Nanobody design against a Bacillus WXG100 protein

The target was a WXG100 family type VII secretion target from Bacillus.

Target sequence: MDLYRRRFTMDISRFTALANMYSEAASKVIESQNQLKASVESNGEKWVGEKREKFDQKYQEIQLAYSNYAQELMNTSAALRSAAIQIEKIYNELVHGK

Starting nanobody, numbered sequentially along the chain: QVQLQESGGGLVQPGGSLRLSCAASGSIASLKGMGWYRQPPGKQREWVATIFKNGGIAYADSVKGRFAISRDNAKNTVYLQMNDLKPEDTAVYYCNASPGRTASWGQGTQVTVSS

Predicted structure:
Amino acid sequence: MDLYRRRFTMDISRFTALANMYSEAASKVIESQNQLKASVESNGEKWVGEKREKFDQKYQEIQLAYSNYAQELMNTSAALRSAAIQIEKIYNELVHGK
Amino acid sequence: QVQLQESGGGLVQPGGSLRLSCAASGSIASLKGMGWYRQPPGKQREWVATIFKNGGIAYADSVKGRFAISRDNAKNTVYLQMNDLKPEDTAVYYCNASPGRTASWGQGTQVTVSS
């Protein structure tokens, strides 16, 4: 009983910690995206013309890439948290089932 | 330690809307993230949406464009606006803070989408 409890608690903790690392990485990706947006807005008022339109298009593509990357990091975080929940369920069935 | 309480669930027809609330017993301003999860009948709990302290938002693919998460630090509350609800959205919905040193779950709030 104590051996099983220690093993399952460690596994739940490890998957939870990894899930938190991925969600924090997603937060950092969003922070970088916000810093880039702020920089572009503070410098863009003095730049006009035909090349500005091409820049704006590329900038939108980069913003989408940041958003997609943050989403993929959160998807990974969610999968790891789901694994921790599944391990907890198995442990509870072992302790309280049968 | 911040205590979280879900509310706002109910019975709604397909295509309808609901707004869920996650009220905290203390300040949520220092929390790095707040999220919504759901457990459909007979299935494992799955992630729905997260709002980060820095204002960033992420959604599960199954709810993008239909759900909107928001945060009101003055009211210590996180919301989930659910639009265009479908039968597959039927679940108990839970909120949780992130990162948690412990991820304890509350009772949740039942959302049922049925004609």

All structures and binding changes here were predicted by computer, and none was measured.

Round 1. Y59N replaced a CDR2 tyrosine that only grazed the target's Q71. The variant ranked about level with the starting design, which remained the current lead. Asparagine made the same faint contact, suggesting that the aromatic ring had contributed little.

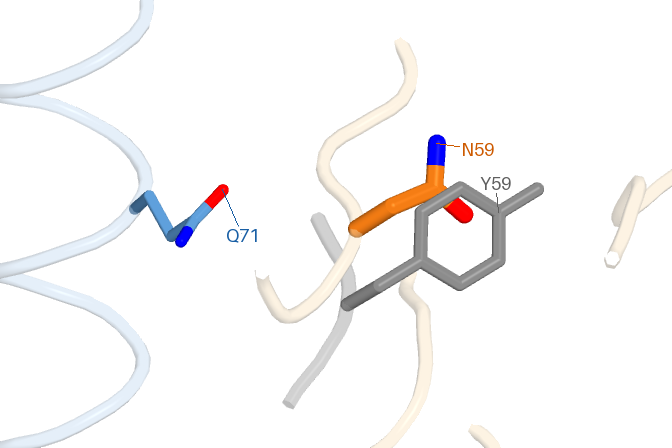
Y59N beside target Q71, with the old side chain in gray, the new one in orange and the target in blue. Here and below, any dashes link polar atoms that lie close in one sampled model; the description keeps to bonds found in a majority of the models.

Round 2. F52M+S98D changed two loops: F52 in CDR2 had packed against target S27, I30 and M74, while S98 in CDR3 had brushed S23 and R81. Predicted binding was weaker, and the pair was dropped. No reliable pose emerged. Losing a flat ring or adding a charge near the surface could each have been costly, but this round could not separate them.

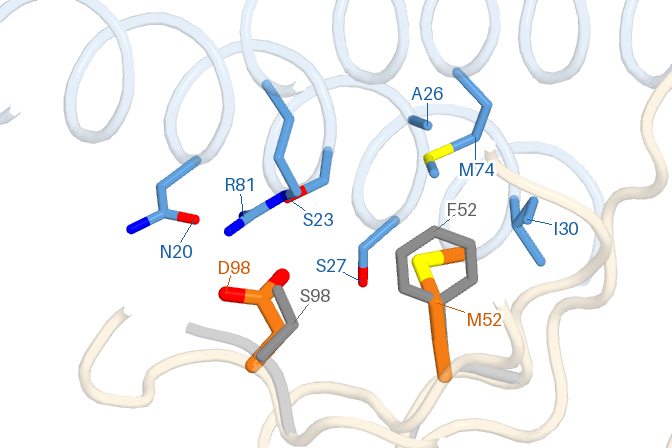
F52M+S98D laid onto the earlier pose, with target N20, S23, A26, S27, I30, M74 and R81.

Round 3. Y59T put a small, branched residue in place of the tyrosine at the edge of target Q71. Computed binding hardly moved, so the lead was unchanged. T59 hydrogen-bonded to Q71 through the backbone, a kind of contact that needs no particular side chain.

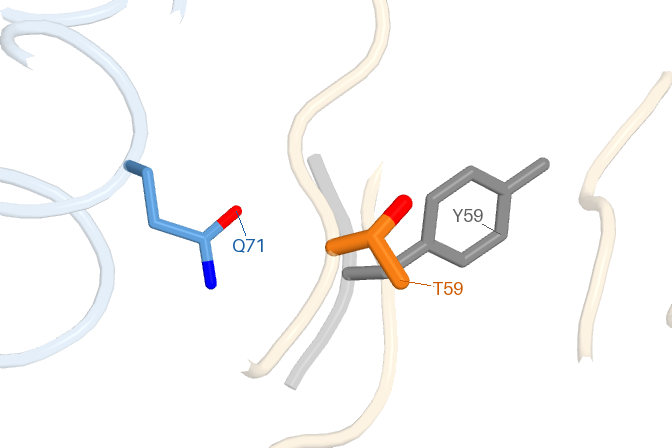
Y59T near target Q71.

Round 4. G56D added an acidic side chain to CDR2, where glycine had lightly touched target I30. The predicted effect was neutral, and glycine stayed. D56 merely skimmed E31 and N34, and the pose shifted. Binder W47 gained a backbone hydrogen bond to N75, A58 packed on I30 and P99 moved from N20 to S23, while R45 lost its packing on I85. These gains and losses may have cancelled.

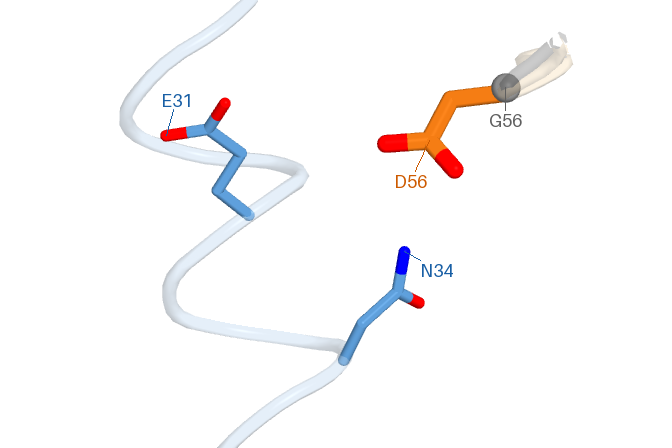
G56D with target E31 and N34, the old binder laid onto the new pose.

Round 5. G100R replaced a CDR3 glycine in faint contact with target N20. This variant came out behind in the prediction and was set aside. Its placement was too uncertain to yield contacts. Glycine permits backbone turns that other residues resist, so arginine may have strained the loop or simply lacked room.

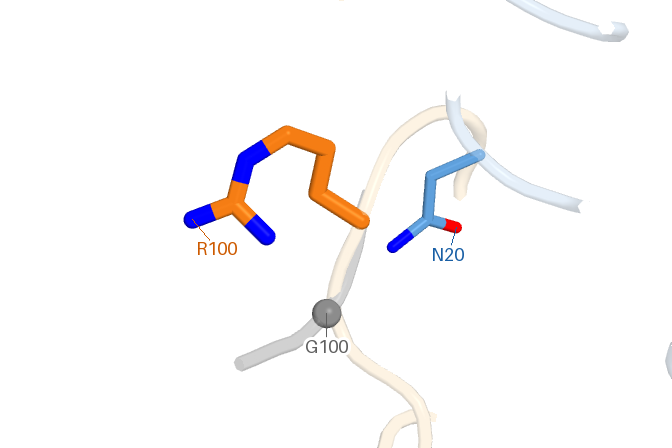
G100R near target N20.

Round 6. S98N enlarged the CDR3 serine that lay lightly against target S23 and R81. Computed binding went down, and serine was retained. The model could not settle on a pose. Asparagine is nearly the same shape as the aspartate of round 2 but uncharged, which hinted that size could be a problem here.

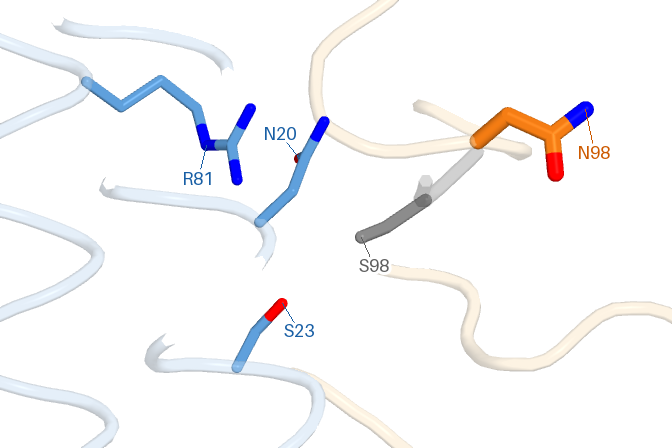
S98N with target N20, S23 and R81.

Round 7. A58H exchanged a CDR2 alanine, packed on target M74, for histidine. It ranked worse than the current lead and was discarded. No dependable pose was found, though a rigid, polar ring was plausibly a poor match for the nonpolar surface around I30 and M74.

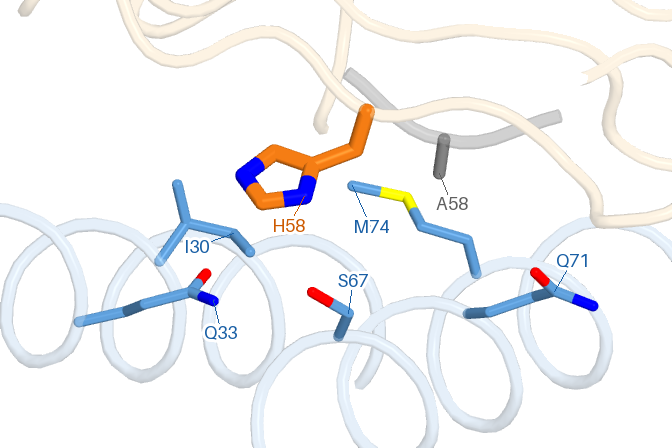
A58H among target I30, Q33, S67, Q71 and M74.

Round 8. I57T made a CDR2 residue smaller and more polar; the isoleucine had only just reached target I30. The predicted effect was negative, so I57 stayed. The complex could not be modelled with confidence, and so slight an original contact did not explain the loss. Isoleucine may have been supporting the nanobody's own loop.

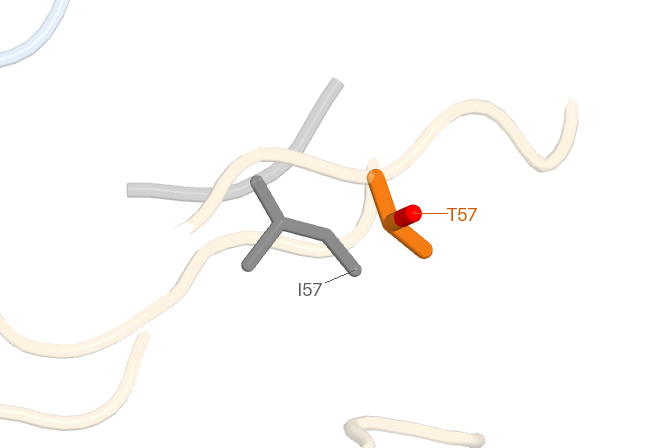
I57T, with no target residue close enough to be drawn.

Round 9. G56L placed a hydrophobic side chain on the glycine that grazed target I30. The variant came out even in the prediction and was not kept. L56 packed on I30 and E31. Binder N54 gained a hydrogen bond to E31, W47 a backbone bond to N75 and A58 packing on I30, but R45 again lost I85. Since aspartate and leucine fared alike, position 56 looked tolerant, with new contacts perhaps offset at the other end of the interface.

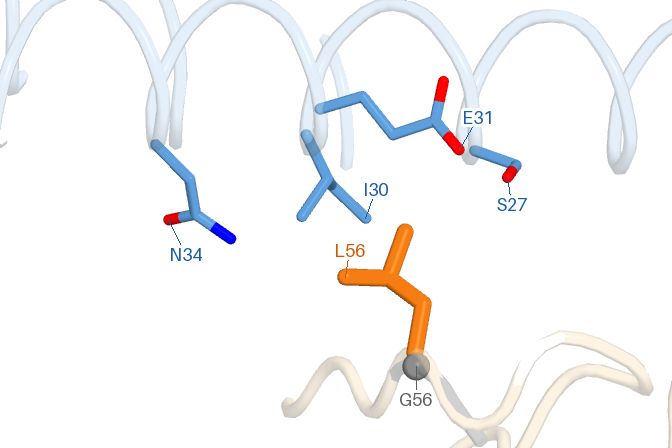
G56L with target S27, I30, E31 and N34, the old binder laid onto the new pose.

Round 10. Y59L swapped the tyrosine bordering target Q71 for an aliphatic residue. Predicted binding was essentially unchanged, and the starting design still led. Like threonine, leucine formed a backbone hydrogen bond to Q71. With polar and nonpolar replacements giving the same result, this side chain appeared to matter little.

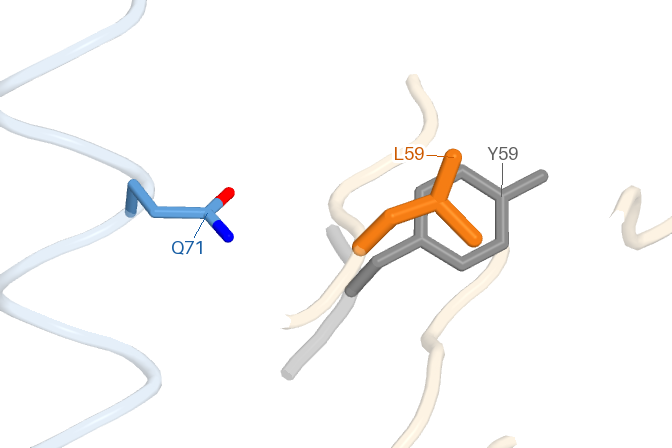
Y59L beside target Q71.

Round 11. A58L+T102S combined a CDR2 and a CDR3 substitution. A58 had rested on target M74, and T102 had made no consistent contact. Predicted binding was much stronger, and this variant became the current lead. L58 packed on I30 and A70, whereas S102 only brushed R81. Elsewhere, binder Q44 gained a hydrogen bond to S82 and P99 packed on S23. Leucine, nonpolar and more flexible than the histidine of round 7, may have filled a hydrophobic patch that alanine left partly open. Neither substitution was tested alone, however, so the gain belonged to the pair.

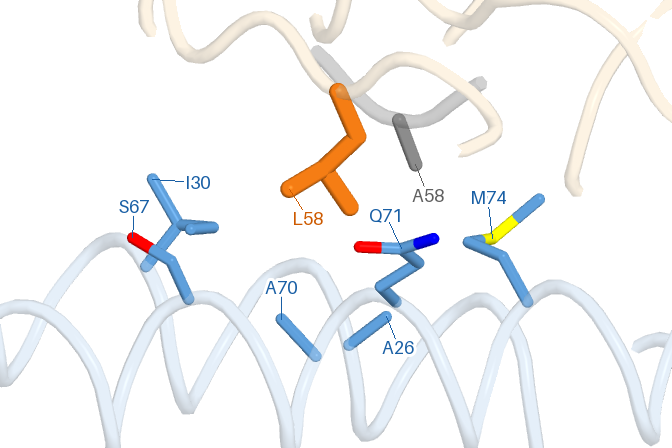
A58L among target A26, I30, S67, A70, Q71 and M74.

Round 12. R101K exchanged one positive residue for another in CDR3, where arginine had glanced off target N20. It ranked much the same as the current lead, and arginine stayed. Lysine made no lasting contact with the target, so the faint touch on N20 had probably been worth little.

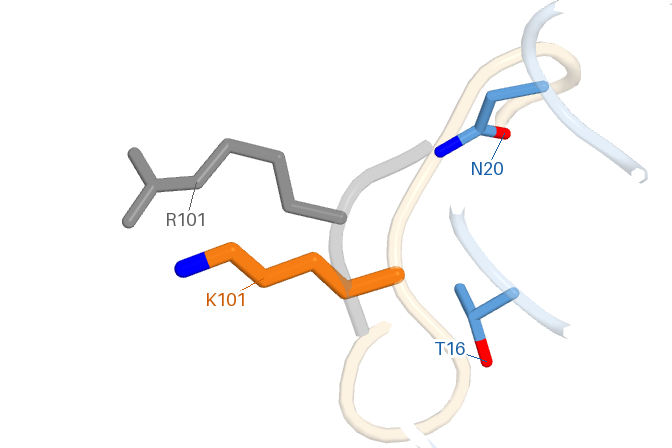
R101K near target T16 and N20.

Round 13. F52L removed the CDR2 ring that, in the current lead, packed on target A26 and S27. Computed binding fell sharply, and the substitution was rejected. The variant had no trustworthy pose. Leucine is also hydrophobic, so the broad, flat shape of phenylalanine was probably what suited this stretch of helix, where small side chains leave a shallow surface. The methionine variant of round 2 fitted that reading, although it had carried a second change.

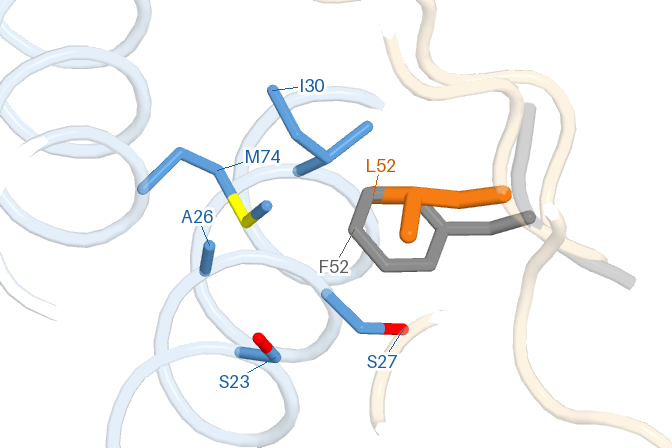
F52L with target S23, A26, S27, I30 and M74.

Round 14. N54R lengthened a CDR2 residue that had hydrogen-bonded to target S27. The variant came out ahead in the prediction and took over as the current lead, retaining A58L+T102S. R54 packed against E31 and formed a salt bridge with it, while binder Y37 gained packing on A78. Arginine's reach and positive charge suit an exposed glutamate, and this pairing likely outweighed the old hydrogen bond.

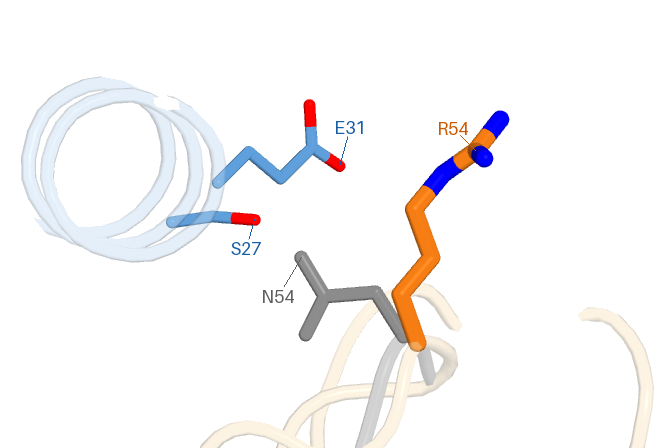
N54R with target S27 and E31.

Round 15. P99Y replaced a CDR3 proline that packed on target S23 and E24. The predicted effect was positive, and Y99 joined the current lead. The tyrosine itself scarcely touched N20, but binder F52 gained packing on S23 and I30, and R101 on A17. Meanwhile, binder K32 lost its salt bridge to E24, and N96 and A97 lost hydrogen bonds to R81. The benefit therefore seemed indirect: removing proline's backbone constraint may have let the loop, and with it F52, settle differently.

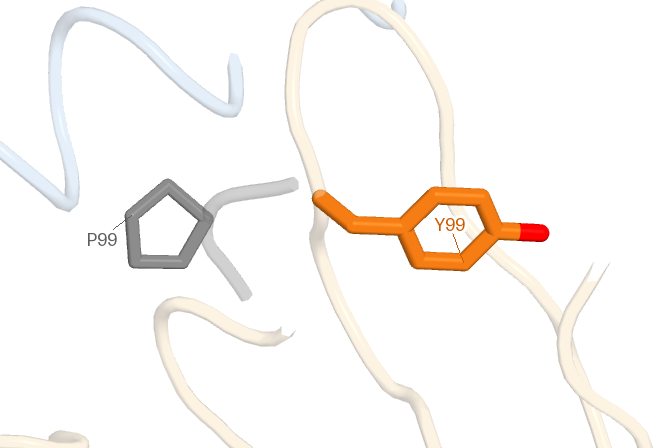
P99Y, the old binder laid onto the new pose, with no target residue close enough to be drawn.

Round 16. A103N introduced an amide in CDR3, where alanine had skimmed target T16, N20 and R81. Computed binding held steady, and alanine was kept. N103 packed on T16 and hydrogen-bonded to R81. Polar groups give up bonds to water when they pair, which may explain why the extra contacts brought no net gain.

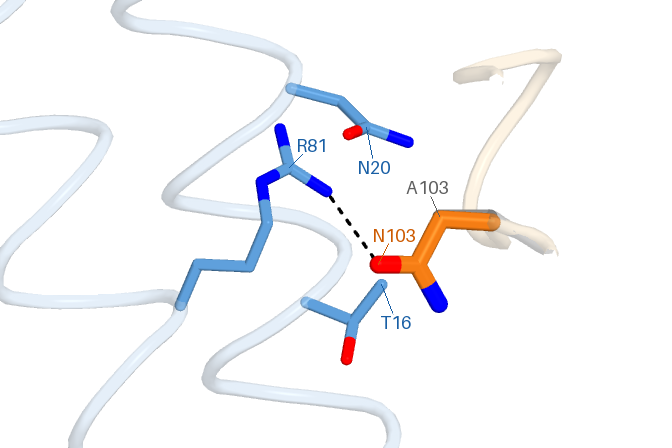
A103N with target T16, N20 and R81.

Round 17. S98A removed the hydroxyl from a CDR3 serine that lightly touched target N20, S23 and R81. The prediction showed no clear difference, leaving the current lead in place. A98 still grazed N20 and R81. The hydroxyl seemed dispensable, and the poorer showing of asparagine, albeit in the starting design, suggested that staying small mattered more.

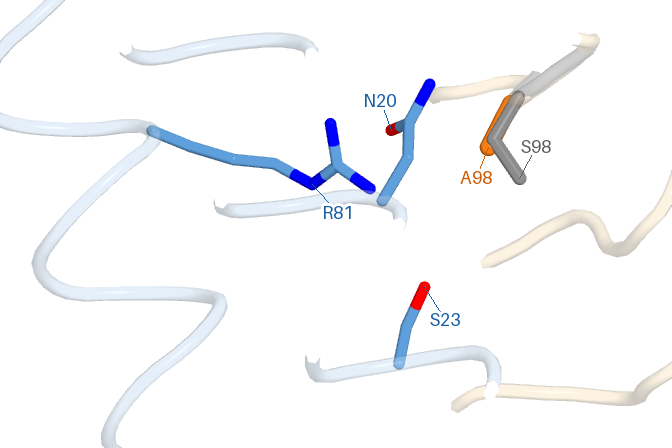
S98A with target N20, S23 and R81.

The best design overall was the lead from round 15, carrying N54R+A58L+P99Y+T102S. It ranked far better than the start, and its interface was predicted with confidence.

Final sequence: QVQLQESGGGLVQPGGSLRLSCAASGSIASLKGMGWYRQPPGKQREWVATIFKRGGILYADSVKGRFAISRDNAKNTVYLQMNDLKPEDTAVYYCNASYGRSASWGQGTQVTVSS

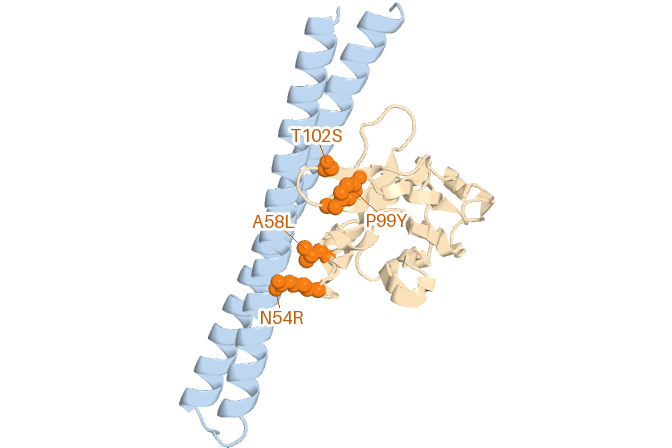
The final complex, with the target in pale blue, the binder in pale orange and the side chains that differ from the start as orange spheres.

Against this helical target, the predictions favored nonpolar coverage of the surface around I30 and M74. Binder F52 spanned target S23, A26, S27, I30 and M74, and appeared to need its aromatic ring. L58 covered I30, A70 and M74, though it was only tested together with T102S. At the edge of this patch, a long, positive side chain at binder position 54 was favored for pairing with target E31.

The rest of the modelled interface relied largely on residues that were never varied. Binder W47 and T50 packed on M74, with W47 also reaching Q71 and A78, while Y37, R45 and W105 covered the stretch from A78 through R81 to I85. Binder D61, K64 and the backbone of Y59 hydrogen-bonded to Q71. In CDR3, G100 and S102 made backbone hydrogen bonds to target N20, and R101 packed on A17. The predictions preferred a small residue at 98, tyrosine over proline at 99 and glycine over arginine at 100.

The changes to avoid, by the same predictions, were loss of the ring at binder position 52, threonine at 57, histidine at 58 and added bulk at 98 or 100. Positions 56, 59, 101 and 103 tolerated the substitutions tried, but even where those made new contacts, predicted binding was no stronger.